# A nanobody against bacterial spermidine synthase, mutation by mutation

Let's begin with the surface our nanobody covers on bacterial spermidine synthase. It spans several β-strands, neighbouring helices and a loop near the end of the chain, mixing hydrophobic side chains with polar and charged ones.

Here is the target: MKKSFDHVLTESGFTILNFMEHFFQPQGYTAIWLLGESHFALHTFPEENKTYIELSSCNEQMYDLFIKLIKLPVLKES

And here is the starting binder: QVQLVESGGALVQPGGSLRLSCAASGFTVWLFDMRWYRQAPGKEREWVAGIDAIFGGTSYEDSVEGRFTISRDDARNTVYLQMNSLKPEDTAVYYCAALGPIIRGRQPEYWGQGTQVTVSS

Modelled complex:
């Protein structure tokens, strides 16, 4: 999982500066990649069937490529 | 383009087994909460089984636990439902559903067309 996101972030043009993660008991996971001038975050809440991802970026081209590479469908005008 | 295609539904005798497949295209299944639902004639659609995004934790509705097994093949981008010890009350159209991660306040949600399972003597 981390390896997959490292690869996609790098291919999108981001530079990974640091990484932190935490596994909650009995469940749940949080991770943050510190990027050059931005961040990528992943938060899972299995008990609520929710997963949040966040990618802050002033570079819309890098953002769009990231979304494409993880094969998350483009979320247009609803 | 996003697509979920269920297959494997059939007519089977009580006590029999079936394996349903849900092949996904246009998105990565391990990033999504993948679920099986079923709808019997004259009834509301009900949740049957789920496999969590990322780490793949599984869960089951009480009446199928121990008989059904959900699994995920990331290399084939496919989710399965192995159904054993089938009963007439398992007769339904089975639907695959995918709930994506929430990003920029939006959550993608996709459904397949369904596959018919009939358990009859």

Numbering runs sequentially along each chain, without an antibody scheme. All structures and binding outcomes are computed, and none has been checked by experiment. Each trial mutates the best binder so far, which we call the parent. Residues belong to the binder unless I assign them to the target.

## Trial 1: Positions 35, 101 and 104

We start with p.Arg35Tyr in CDR1, plus p.Pro101Val and p.Arg104Val in CDR3. The variant is predicted to bind much more weakly.

In the parent, Arg35 meets target Asn49, Pro101 rests against target Thr51, Ile53 and Leu72, and Arg104 forms a salt bridge to target Glu60 and a hydrogen bond to target Tyr63. Valine can make neither polar link, but the variant cannot be placed reliably, and any of the three mutations could be responsible.

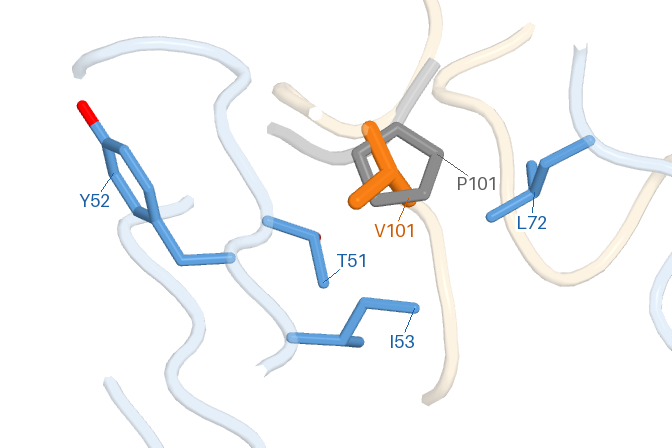
Here is p.Pro101Val, old side chain gray and new orange, with target Thr51, Ile53 and Leu72 in blue. Dashes in these pictures mark polar contacts in a single prediction; some don't hold up in repeat predictions, and the text doesn't count them.

## Trial 2: Positions 52 and 55

In CDR2, p.Asp52Thr and p.Phe55Tyr together are predicted to impair binding severely.

Asp52 only grazes target Pro46 and Asn49, while Phe55 lies against target Phe23 and Tyr29. An added hydroxyl might be costly to bury among those rings, though we have no dependable geometry to check that.

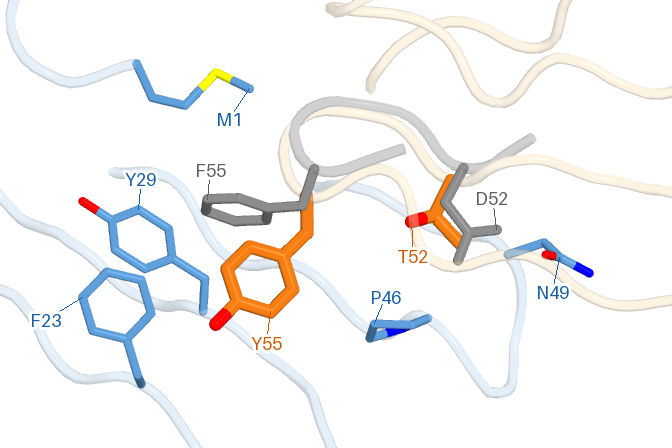
We see p.Phe55Tyr and p.Asp52Thr with target Phe23, Tyr29, Pro46 and Asn49.

## Trial 3: Positions 27, 28 and 35

Now CDR1 receives p.Phe27Val, p.Thr28Val and p.Arg35Met. The modelled interface deteriorates sharply.

The parent's Phe27 hardly reaches the target, Thr28 hydrogen-bonds to the backbone of target Ile70, and Arg35 touches target Asn49. Losing the polar groups at 28 and 35 may matter, but the new contacts are uncertain.

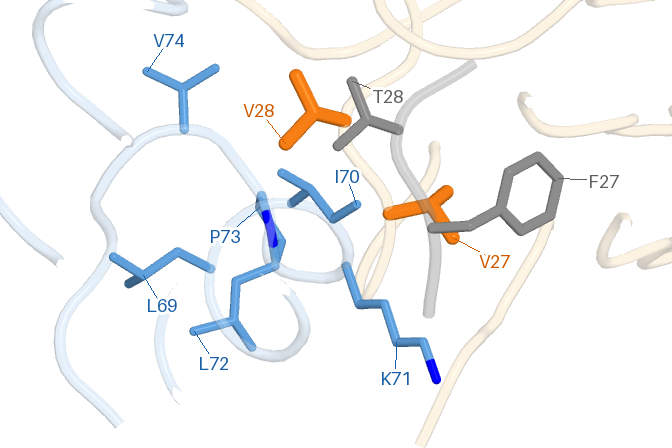
This view shows p.Thr28Val and p.Phe27Val with target Ile70, Lys71 and Pro73.

## Trial 4: Positions 27, 102 and 106

With p.Phe27Asp in CDR1 and p.Ile102Leu and p.Arg106Leu in CDR3, predicted binding is far weaker.

Look at Ile102 in the parent. Its backbone pairs with target Thr51 and Ile53, like an extra strand, while its side chain meets target Lys50 and Tyr52. Leucine lacks the β-branching that favors strands. That is only one possible cause, since the variant has no trustworthy placement.

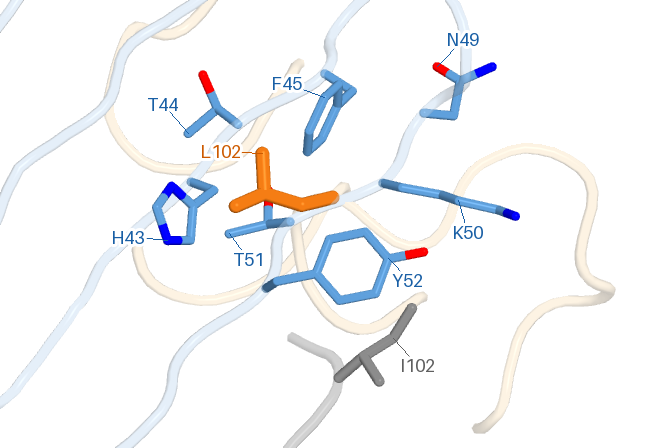
Overlaid on the parent's pose, p.Ile102Leu appears with target Lys50, Thr51 and Tyr52.

## Trial 5: Positions 31, 33 and 106

Next come p.Leu31Ile and p.Asp33Ser in CDR1, again with p.Arg106Leu. This design is predicted to bind more weakly.

Leu31 fits against target Phe5 and Ile70, Asp33 skims target Asn49 and Lys50, and Arg106 leans on target Leu75. Moving the branch at 31 could disturb a hydrophobic fit, but where this variant sits is unclear.

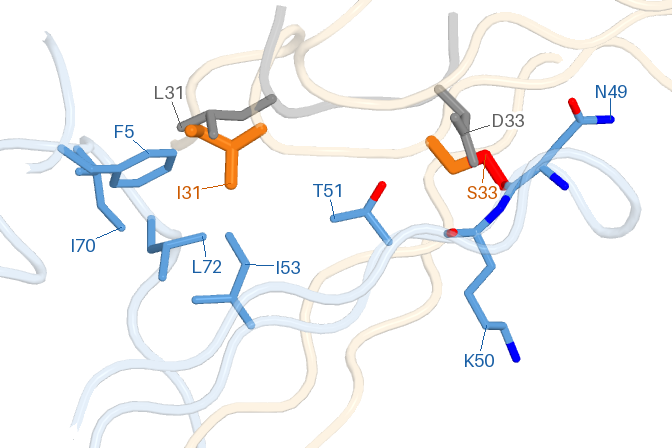
Target Phe5, Asn49, Lys50 and Ile70 accompany p.Leu31Ile and p.Asp33Ser.

## Trial 6: Positions 30 and 103

Pair p.Trp30Leu in CDR1 with p.Ile103Met in CDR3, and the modelled interface deteriorates greatly.

Trp30 covers target Met1, Ser4 and Phe5, while Ile103 contacts target Ile53 and Tyr63. No reliable arrangement emerges for the replacements. Both are hydrophobic, which suggests that size or shape matters at one site at least.

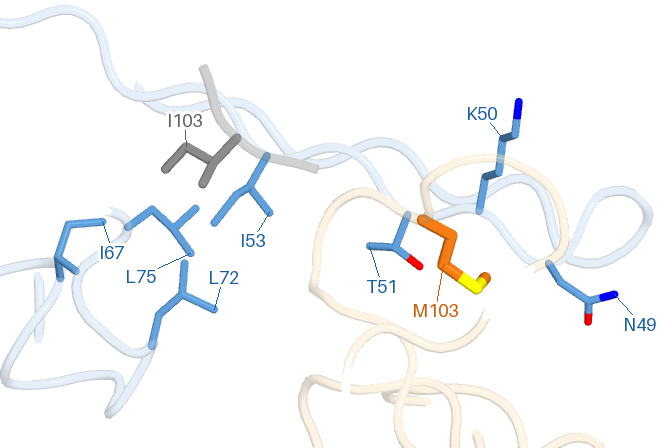
The parent's pose is used to show p.Ile103Met with target Ile53, Ile67 and Leu72.

## Trial 7: Positions 27 and 28

Back in CDR1, we combine p.Phe27Val with p.Thr28Ser. The variant is predicted to bind more tightly and becomes the parent.

Val27 settles against target Pro73, which phenylalanine only brushed. Ser28 trades threonine's hydrogen bond to target Ile70 for a backbone-to-backbone bond with target Lys71. Elsewhere, Phe32 gains target Pro73, Ile103 gains target Leu75, and Ile54 shifts from target Met1 to Leu42. Smaller side chains may let the loop reseat. Val27 also appeared in trial 3, so its companions evidently matter.

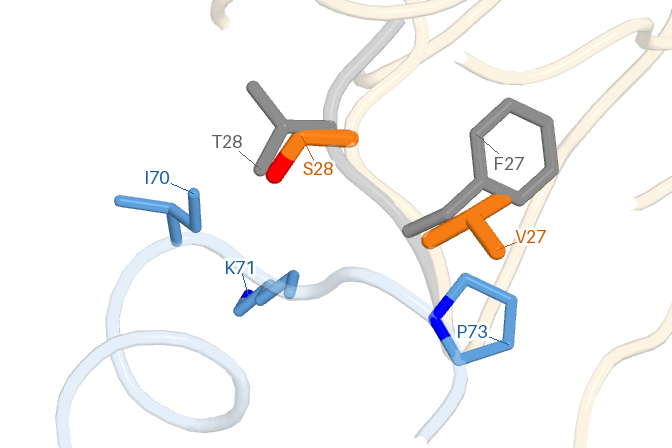
Here are p.Thr28Ser and p.Phe27Val with target Ile70, Lys71 and Pro73.

## Trial 8: Positions 52, 104 and 108

We add p.Asp52Val in CDR2, with p.Arg104His and p.Pro108Ile in CDR3. They are predicted to impair binding heavily, so the parent stays.

In this parent, Arg104 lies along target Tyr63 and Pro108 against target Pro73, while Asp52 makes little contact. Both trials replacing Asp52 fare badly, perhaps reflecting a role in loop shape, but neither isolates it or yields dependable contacts.

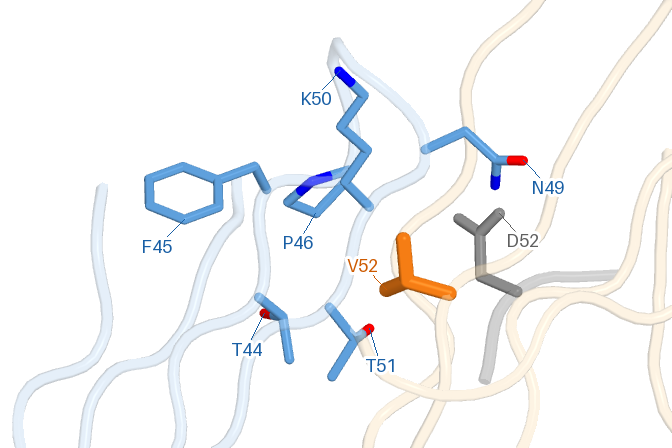
This close-up shows p.Asp52Val with target Pro46, Asn49 and Thr51.

## Trial 9: Positions 33, 54 and 108

Each CDR now takes one mutation: p.Asp33His, p.Ile54Phe and p.Pro108Tyr. The modelled interface improves, and we carry all three forward.

Where aspartate scarcely made contact, His33 nestles against target Pro46, Asn49 and Lys50, hydrogen-bonding to the target's Lys50 backbone and Thr51. Phe54 keeps target Leu42 and adds target Met1, Phe5, Thr44 and Thr51. Tyr108 spreads across target Leu72, Pro73 and Leu75 and hydrogen-bonds to that proline's backbone.

Arg35 also gains hydrogen bonds to target Pro46 and Asn49, although some contacts go, including Ser28's backbone bond. The larger rings plausibly fill unused space, but we cannot divide the credit.

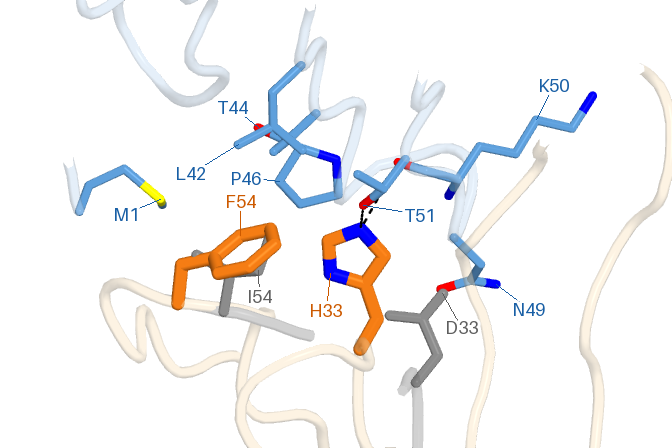
We see p.Ile54Phe and p.Asp33His with target Leu42, Thr44, Pro46, Lys50 and Thr51.

## Trial 10: Position 106

On its own, p.Arg106Ala in CDR3 leaves predicted binding essentially unchanged, and we keep the parent.

Alanine touches target Leu75, as arginine does. The long, positively charged side chain therefore seems to offer little net benefit here.

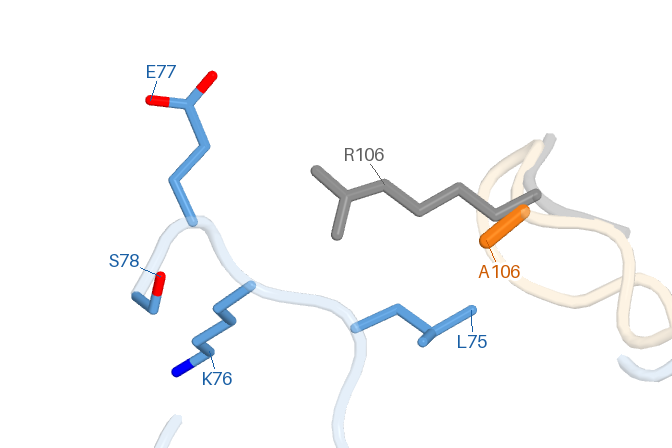
Target Leu75, Lys76 and Glu77 are drawn with p.Arg106Ala.

## Trial 11: Positions 53 and 108

A variant with p.Ala53Gln in CDR2 and p.Tyr108Arg in CDR3 is predicted to bind far more weakly.

Gln53 gains a hydrogen bond to target Thr51, which alanine hardly reached. But Arg108 merely skirts target Val74, Leu75 and Lys76, giving up tyrosine's packing and hydrogen bond, and His33 loses its hold on target Pro46 and Lys50. These losses apparently outweigh the gains, which include new contacts from Pro101 and Arg104.

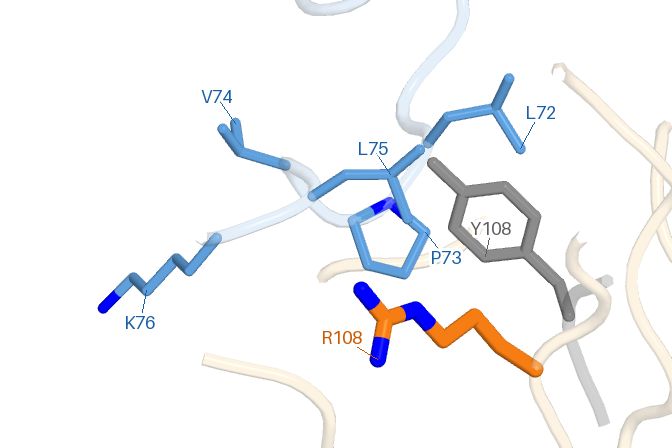
Here is p.Tyr108Arg with the target stretch from Leu72 to Lys76.

## Trial 12: Positions 26, 28 and 32

Within CDR1 we try p.Gly26Phe, p.Ser28Asp and p.Phe32Arg. The modelled interface deteriorates badly.

Gly26 and Ser28 sit at the fringe, near target Lys71, whereas Phe32 presses on target Leu72. A charge would probably suit that leucine poorly, and replacing glycine could strain the loop. The variant's position is too uncertain to tell.

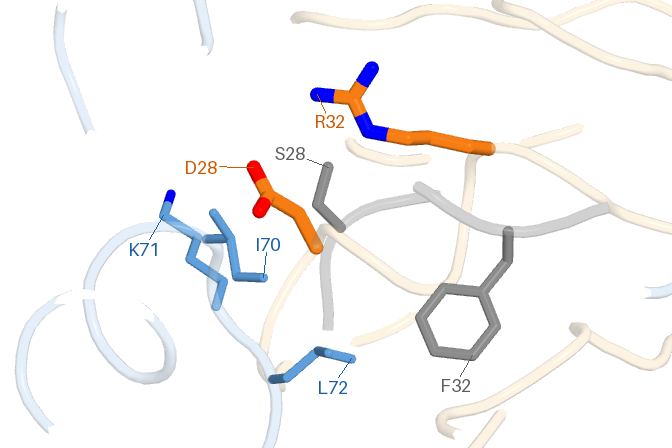
Superimposed on the parent's pose, p.Phe32Arg and p.Ser28Asp appear with target Ile70, Lys71 and Leu72.

## Trial 13: Position 106

The single CDR3 mutation p.Arg106Ile is predicted to improve binding, and it joins the parent.

The partner is still target Leu75, so the contacts alone don't explain the gain. Since alanine was neutral, added hydrophobic bulk seems a likelier reason than removal of the charge. Leucine appeared here only alongside other mutations, in trials 4 and 5, so its own effect is unknown.

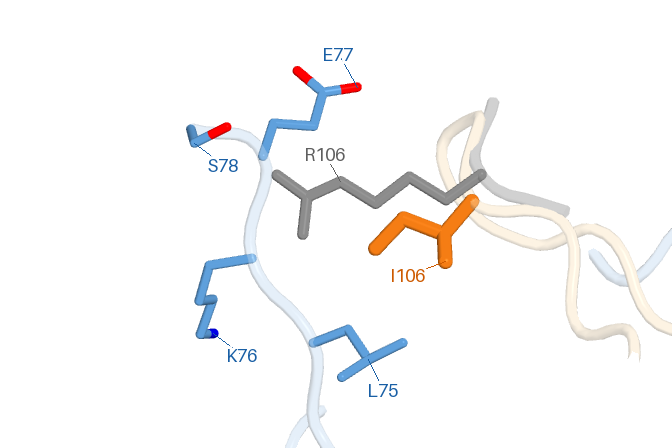
This view shows p.Arg106Ile with target Leu75, Lys76 and Glu77.

## Trial 14: Position 108

Two residues along, p.Tyr108Lys alone makes predicted binding much weaker.

Tyrosine's contacts with target Leu72, Pro73 and Leu75, hydrogen bond included, shrink to a glancing touch on that last leucine. Trp30 also loses target Met1, and Ile103 loses target Ile67. This isolates position 108 and agrees with trial 11: a flexible, charged chain seems a poor substitute for the ring on this nonpolar loop.

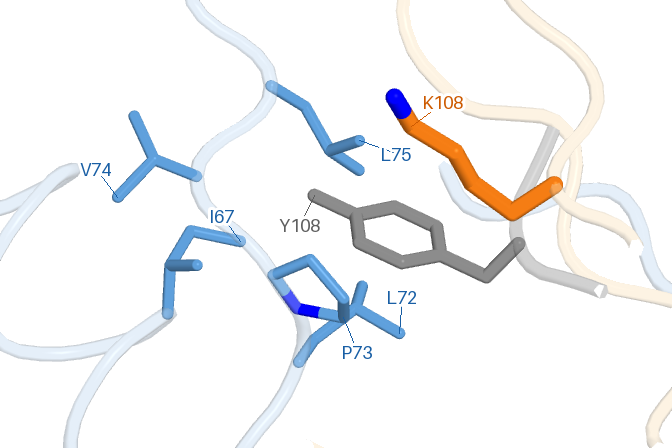
Target Leu72, Pro73 and Leu75 accompany p.Tyr108Lys.

## Trial 15: Positions 103, 106 and 108

Here p.Ile103Leu comes with two CDR3 reversions, p.Ile106Arg and p.Tyr108Pro. The combination is predicted to impair binding greatly.

The parent's Ile103 sits among target Ile53, Tyr63 and Ile67, while Ile106 and Tyr108 share target Leu75. We lack a credible placement for the variant. The reversions could account for the loss, so we learn little about Leu103.

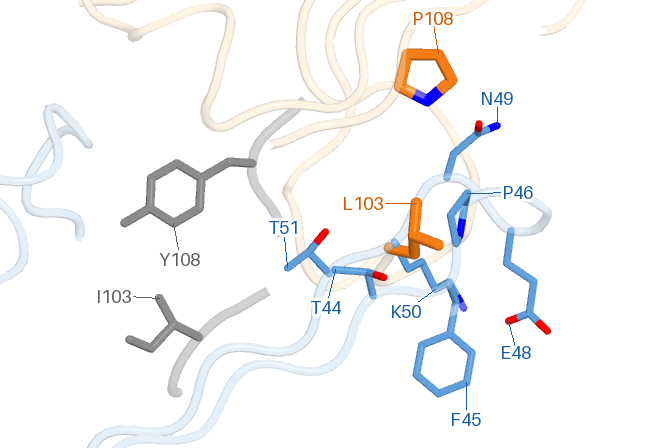
Mapped onto the parent's pose, p.Ile103Leu and p.Tyr108Pro are shown with target Phe45, Asn49 and Thr51.

## Trial 16: Positions 33, 100 and 102

With p.His33Tyr in CDR1 and p.Gly100Thr and p.Ile102Met in CDR3, the modelled interface deteriorates severely.

In the parent, His33 hydrogen-bonds to target Lys50 and Thr51, while Gly100 and Ile102 pair with the target backbone at Asn49, Thr51 and Ile53. Extra bulk at 33 or 100 might crowd that strand, though the new contacts cannot be established.

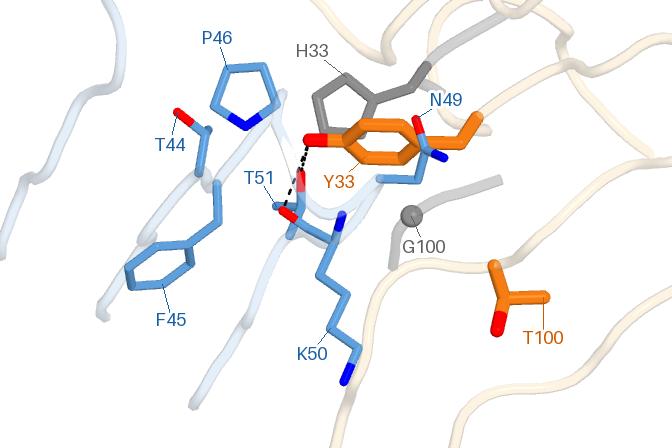
We see p.His33Tyr and p.Gly100Thr with target Pro46, Asn49, Lys50 and Thr51.

## What this target wants

The best design comes from trial 13 and carries p.Phe27Val, p.Thr28Ser, p.Asp33His, p.Ile54Phe, p.Arg106Ile and p.Pro108Tyr. Its interface is modelled with confidence, and it is predicted to bind far more tightly than the starting nanobody.

Here is its sequence: QVQLVESGGALVQPGGSLRLSCAASGVSVWLFHMRWYRQAPGKEREWVAGIDAFFGGTSYEDSVEGRFTISRDDARNTVYLQMNSLKPEDTAVYYCAALGPIIRGIQYEYWGQGTQVTVSS

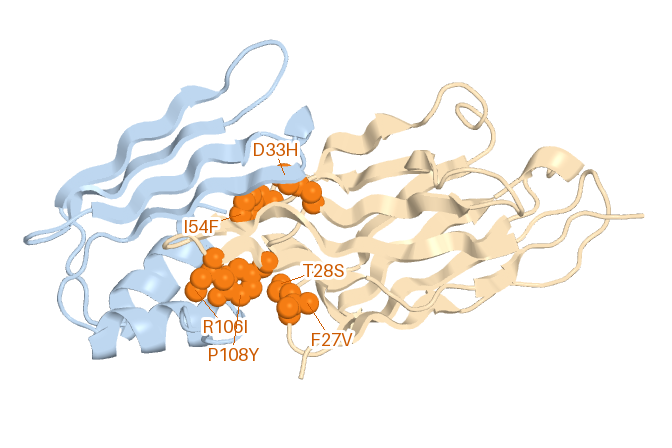
The whole complex shows the target in pale blue, the binder in pale orange and the side chains changed from the start as orange spheres.

So what do the predictions favor? At the centre, they favor a CDR3 backbone paired with the target's strand through Gly100 and Ile102, with His33 and Arg35 adding hydrogen bonds alongside. Ile103 and Arg104 meet the target helix around Tyr63, the arginine forming a salt bridge with target Glu60.

Around that centre, they favor rings and branched hydrophobic side chains: Trp30, Phe54 and Phe55 over the target patch containing Met1, Phe5, Phe23 and Leu42, and Leu31 and Phe32 against target Leu72. Small residues at 27 and 28 are favored as a pair.

The clearest evidence comes from single mutations, which favor isoleucine at 106 and tyrosine at 108 against the target loop from Leu72 to Leu75. The predictions argue against a flexible positive side chain at 108. More tentatively, because those mutations came in groups, they also argue against disturbing the strand pairing, shrinking Trp30, putting a charge at 32, or replacing Arg35, Asp52 or Arg104.